# Design review: a helical minibinder for a phage head completion nuclease

The starting design was a 78-residue minibinder that laid two helices against the head completion nuclease of an uncultured Caudovirales phage. All structures and binding effects here were computed, not measured, and may be mistaken.

Target: MSHPKPRRWIPKHPEKYKGNPTNIIARSSWEIRFLNWCDNNSGIIEYSSEEVKIPYRCGTDNRIHTYYVDFLIKIENKEGSIKTYLVEVKPAQQTIPPKYPGRQTKRYITESLAFVKNQSKWKAAESYCLDRGWIFQIITEKHLFNK

Starting binder: QKVSKEAGGLVEFLVLMVEIIEENADKSNSSENAAVLYMLIKMIRIALKRYKDNPSIIKKLRKAYRRAIRLYKRFLRQ

Structure prediction before any mutation:
Amino acid sequence: MSHPKPRRWIPKHPEKYKGNPTNIIARSSWEIRFLNWCDNNSGIIEYSSEEVKIPYRCGTDNRIHTYYVDFLIKIENKEGSIKTYLVEVKPAQQTIPPKYPGRQTKRYITESLAFVKNQSKWKAAESYCLDRGWIFQIITEKHLFNK
Amino acid sequence: QKVSKEAGGLVEFLVLMVEIIEENADKSNSSENAAVLYMLIKMIRIALKRYKDNPSIIKKLRKAYRRAIRLYKRFLRQ
């Protein structure tokens, strides 16, 4: 019934954090574990939460909006190669068009608008990453929760 | 080409994430590692089904899967 309470999260290694380390909000126990992992793993040389801002033209209203990407992680492997990922966590249902239920319900309309908005955001994020040599990666709840 | 490119990028991400967990296993919290590995294992299982007709991708995914499972079992025992 209730949503998990947002919690202020504080890095032990604020020098690894790209952005303002005093205003980080975690919204789930998984996010806390992921942020702790980024902070403690030396292969993660930089990371941020909701700090990268990407302007996009939203297909629902044709206006410019700002997309705050869930995470940025910069990874260095043992050979010294560096890769930067923007990571978005999103319900799997929102990654595909909603199924039409036979009539225009409020639920179907809401889900359709969310799908269009997400597609607009993710297209902009792919371009943003391509321009920088970064990779955009989507993760769904099927990857995070099963049971 | 679009599907192949997308699969290649996902495989790179999965392999790299498993690699840095293993490389930093002694310096990281076992519970935190297990949580991230659980996510990675699920992603690999879904990808194995999605790309079953691509032998090159499947080979890389199976290798990453075995490595991730071994690490996951290690961290659950700690």

On the binder's first helix, F13 and L16 lay against target strands, while M17, I20 and I21 gathered around the target's helical W37. The second helix reached W37 through N33 and V36, and target I139 through M39 and M43. Each mutation below was made in the binder, on the current lead, meaning the best design up to that round.

## Round 1: F13L and E32L

F13 rested on target Y85 and Q137, while E32 touched target N36 and hydrogen-bonded to N40. With leucine at both positions, predicted affinity decreased sharply, and no reliable pose emerged. Losing either the aromatic ring or the polar contact could have been responsible.

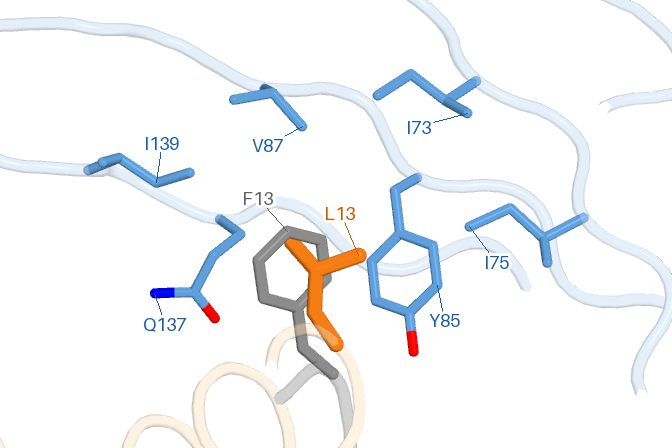
F13L near target Y85, Q137 and I139, with the old side chain gray, the new one orange and target residues blue. Dashes in these pictures mark polar contacts in a single prediction; a bond that most other predictions lack is treated as absent in the text.

## Round 2: E12R, L16M and E19W

E12 formed a salt bridge with target K83, L16 lay against target I75, K83 and Y85, and E19 sat near the like-charged target E79. The variant scored far below the lead and could not be placed with confidence. Arginine may have repelled K83, though the other mutations could also have mattered.

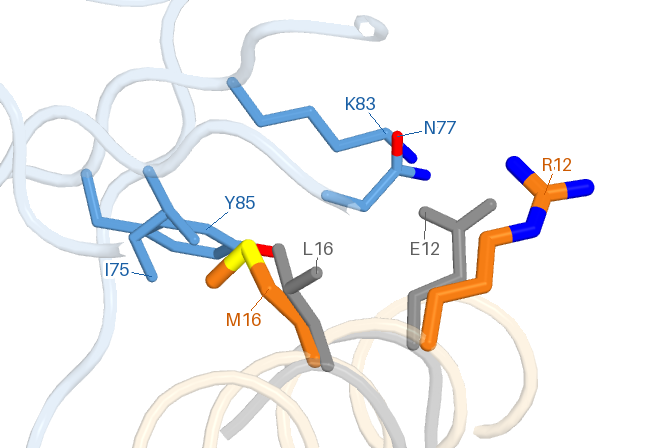
L16M and E12R, overlaid on the lead's pose, beside target I75, K83 and Y85.

## Round 3: S31D, N33F and M43L

S31 had no stable partner, N33 hydrogen-bonded to target W37, and M43 touched target I139. The result was a large predicted loss, with the binding mode uncertain. Phenylalanine cannot replace asparagine's hydrogen bond, which offers one possible explanation.

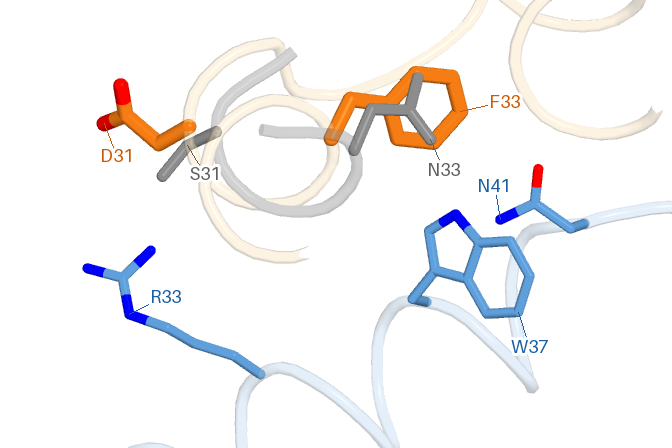
N33F and S31D with target R33, W37 and N41.

## Round 4: M17R

M17 leaned on target W37. With arginine there, the modelled interface deteriorated severely and no dependable pose remained. This largely nonpolar site probably could not accommodate a bulky charged group.

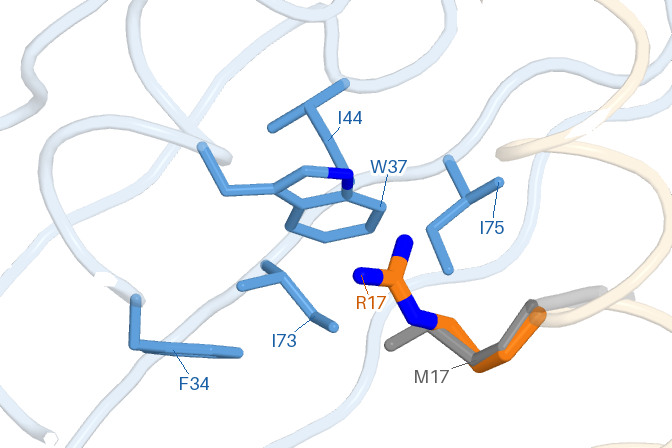
M17R, overlaid on the lead's pose, among target F34, W37, I73 and I75.

## Round 5: G9Q

G9 only grazed target Q137. Predicted affinity increased with glutamine, and this variant became the current lead. Q9 lay against target I135 and hydrogen-bonded to Q137 and the backbone of F136. Its amide apparently found partners along a strand that glycine could hardly reach, and glutamine also generally suits a helix better.

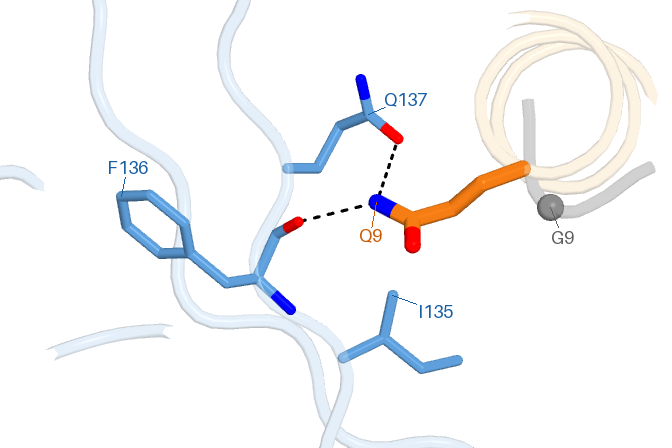
G9Q alongside target I135, F136 and Q137.

## Round 6: L16D

L16 bridged target I75, K83 and Y85. The aspartate variant scored about level with the lead and was not kept. D16 still touched I75, while forming a salt bridge with K83 and a hydrogen bond to Y85. These polar contacts may have offset the loss of leucine's hydrophobic surface.

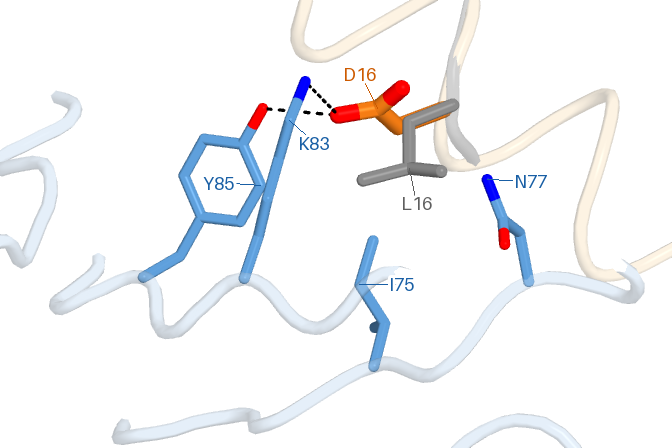
L16D with target I75, N77, K83 and Y85.

## Round 7: M17L and S31K

M17 contacted target W37, whereas S31 had no lasting contact. The modelled interface was essentially unchanged in quality, so the lead stood. L17 kept the contact with W37, and K31 found no steady partner. Taken with M17R, this suggested that position 17 needed hydrophobic character rather than methionine specifically.

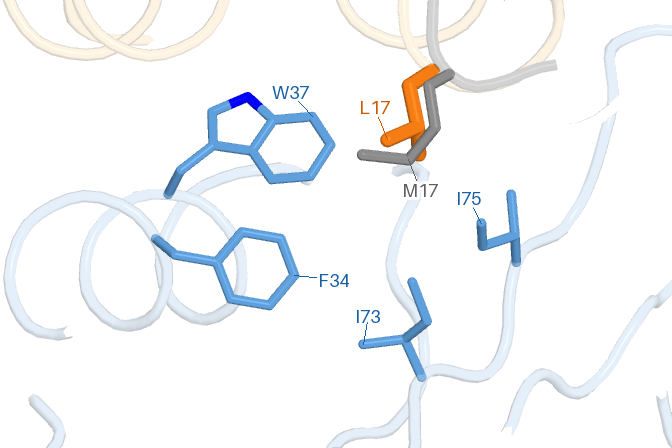
M17L near target F34, W37, I73 and I75.

## Round 8: L16E and I20A

L16 sat on target I75, K83 and Y85, and I20 nestled among target W37, G43, I44 and I75. Together the mutations brought a large predicted loss. E16 paired with K83 and touched Y85, but A20 reached only W37. Neither position still covered I75, which plausibly left a hydrophobic patch poorly filled.

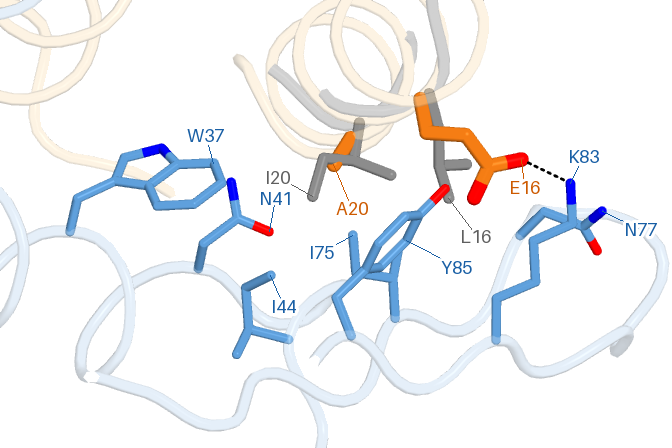
I20A and L16E with target W37, I44, I75, K83 and Y85.

## Round 9: I20A

Here only I20, the link between target W37, G43, I44 and I75, was changed. The variant scored far below the lead. Alanine again retained just W37, probably being too short to fill the site. This mutation was therefore enough to account for the previous round's loss, leaving the effect of L16E unresolved.

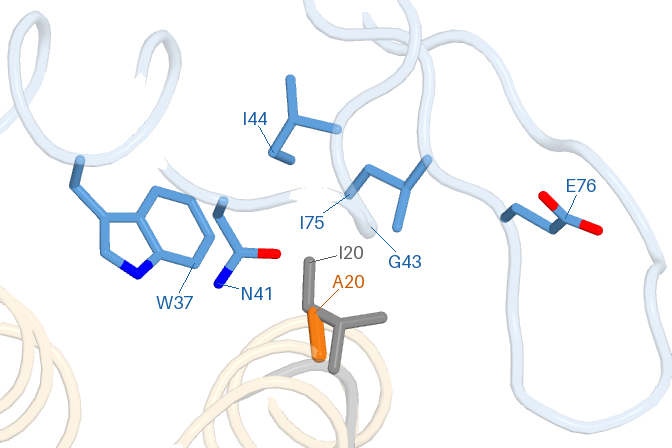
I20A facing target W37, G43, I44 and I75.

## Round 10: E19D

E19 lay close to another acidic residue, target E79. Shortening it left predicted affinity about the same, and the mutation was not retained. D19 moved clear of E79 but gained no regular partner, suggesting that the repulsion had cost little.

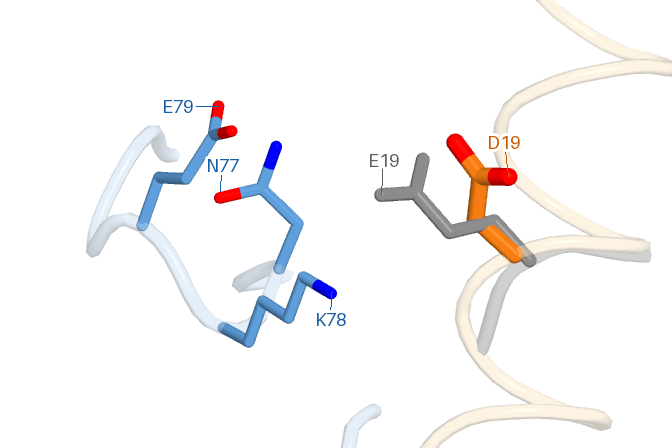
E19D near target N77, K78 and E79.

## Round 11: I20Y and V36Y

I20 and V36 both pressed against target W37, one from each helix. With tyrosine at both, the modelled interface deteriorated badly and the binder's position became uncertain. The larger rings may have overcrowded the space around W37, although neither was tested alone.

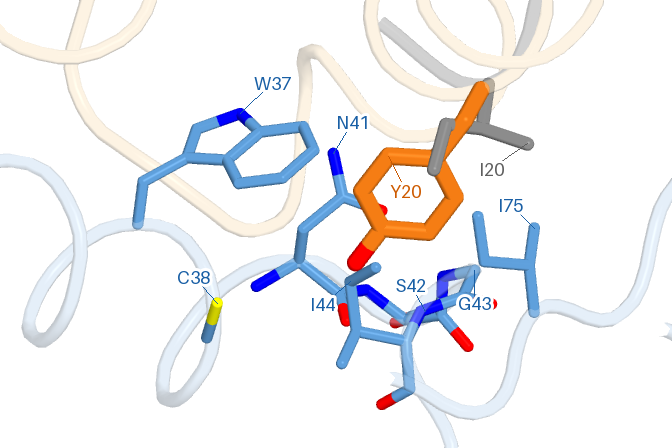
I20Y, overlaid on the lead's pose, among target W37, N41, I44 and I75.

## Round 12: S31K and E32D

S31 still lacked a partner, while E32 met target N36 and N40. This pair gave a predicted gain and became the current lead. D32 formed a salt bridge with target R33 and kept touching N36. K31 also lay against R33 despite their like charges, and the backbone of binder A35 hydrogen-bonded to target W30.

The shorter acid may have been better placed for R33. S31K had brought no gain alongside M17L, which points toward E32D without isolating it.

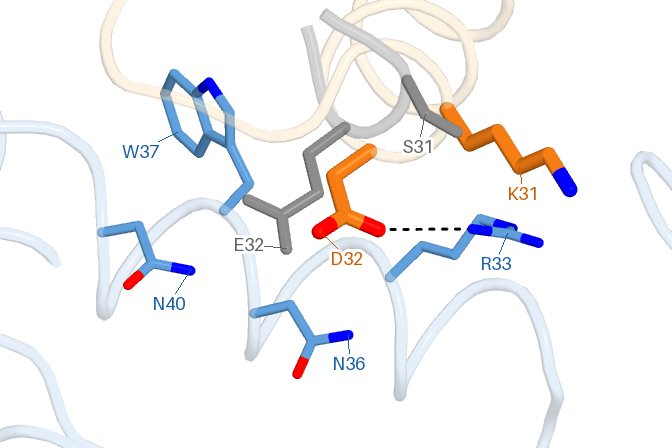
E32D and S31K with target R33, N36, W37 and N40.

## Round 13: Q9R, I20L and A35L

Q9 bonded to target F136 and Q137, I20 filled its site beside target W37, and A35 met target W30 and R33. Predicted affinity decreased steeply. Yet R9 gained a salt bridge with target E126, and L20 kept isoleucine's packing partners. Hydrogen bonds to target Q137, N41 and W30 disappeared, but the contacts did not clearly explain so large a drop.

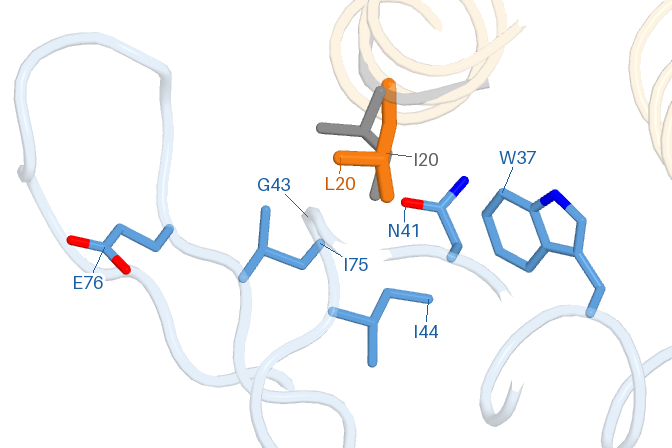
I20L amid target W37, N41, I44 and I75.

## Round 14: E12S and F13V

In the current lead, E12 touched target K83, and F13 spanned target Y85, Q137 and I139. The smaller side chains scored far below it, without a trustworthy pose. As in round 1, a large loss accompanied removal of the F13 ring, suggesting that it mattered, though a second mutation was present both times.

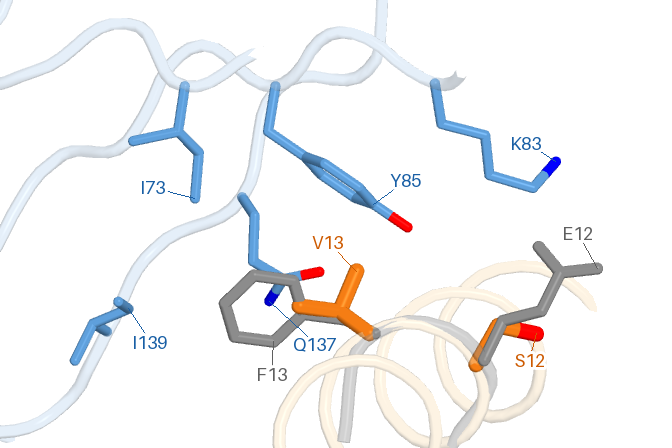
F13V and E12S, overlaid on the lead's pose, near target K83, Y85, Q137 and I139.

## Round 15: E6K, S28V and R50E

E6 and R50 had no consistent target contacts, and the loop residue S28 only brushed target N40 and N41. The modelled interface improved, making this the current lead. K6 lay against target F145, V28 settled on target W37, N40 and N41, and E50 hydrogen-bonded to target H143. Recruiting these idle positions probably extended the interface, but their separate contributions were unknown.

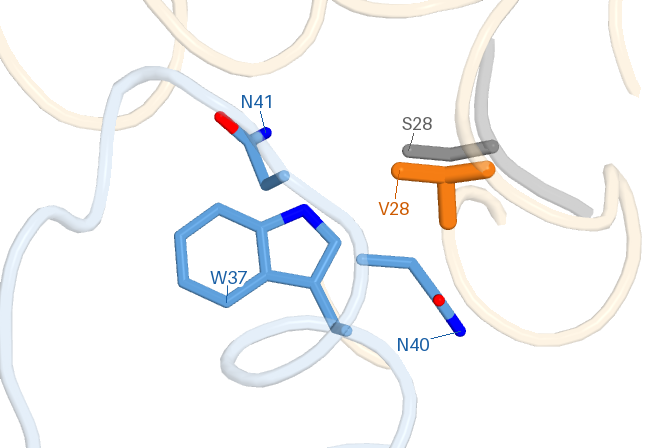
S28V beside target W37, N40 and N41.

## Round 16: V28G, M39S and Y51L

V28 covered target W37, N40 and N41, M39 reached target W30, K90 and I139 through E141, and Y51 touched target F145. The outcome was a predicted loss, and the lead stood. G28 scarcely reached N40, S39 made only a hydrogen bond to W30, and L51 lost contact. Reduced packing at any of these sites could have contributed.

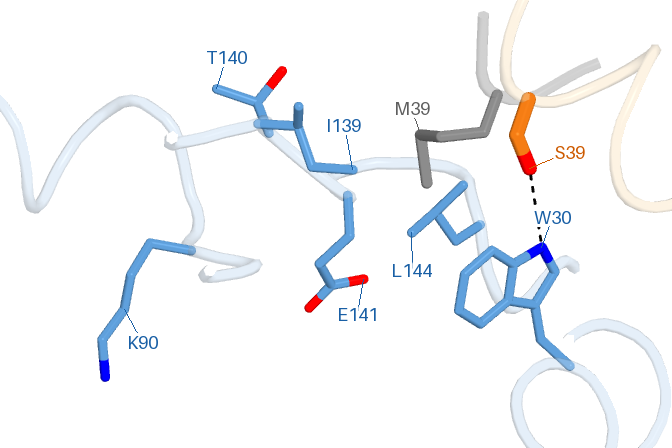
M39S with target W30, K90, I139, T140 and E141.

## The final design

The best design came from round 15 and carried E6K, G9Q, S28V, S31K, E32D and R50E. It scored far above the start, with a confidently predicted interface.

Final binder: QKVSKKAGQLVEFLVLMVEIIEENADKVNSKDNAAVLYMLIKMIRIALKEYKDNPSIIKKLRKAYRRAIRLYKRFLRQ

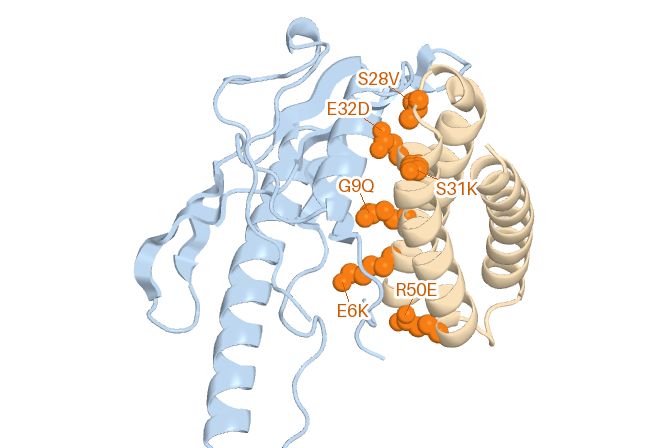
The final complex, with the target pale blue, the binder pale orange and side chains that differ from the start as orange spheres.

## What this target wants

The predictions favor close hydrophobic packing around target W37, I44 and I75. The clearest evidence supports isoleucine at binder position 20 and methionine or leucine at 17, with V28 and V36 completing the surround. Combined mutations also argue, less directly, for F13 against target Y85, Q137 and I139, and for a long nonpolar side chain at 39.

Around that core, the models favor glutamine at binder position 9 beside the target's I135–Q137 strand, an acid at 12 near target K83, and aspartate at 32 facing target R33. Binder N33 supplies a hydrogen bond to W37, while K6 and E50 reach the target's C-terminal loop. Positions 16 and 19 tolerated aspartate without benefit.

The predictions argue most firmly against alanine at 20 and arginine at 17. More tentatively, they discourage crowding target W37 with aromatic rings or shrinking binder F13 and M39.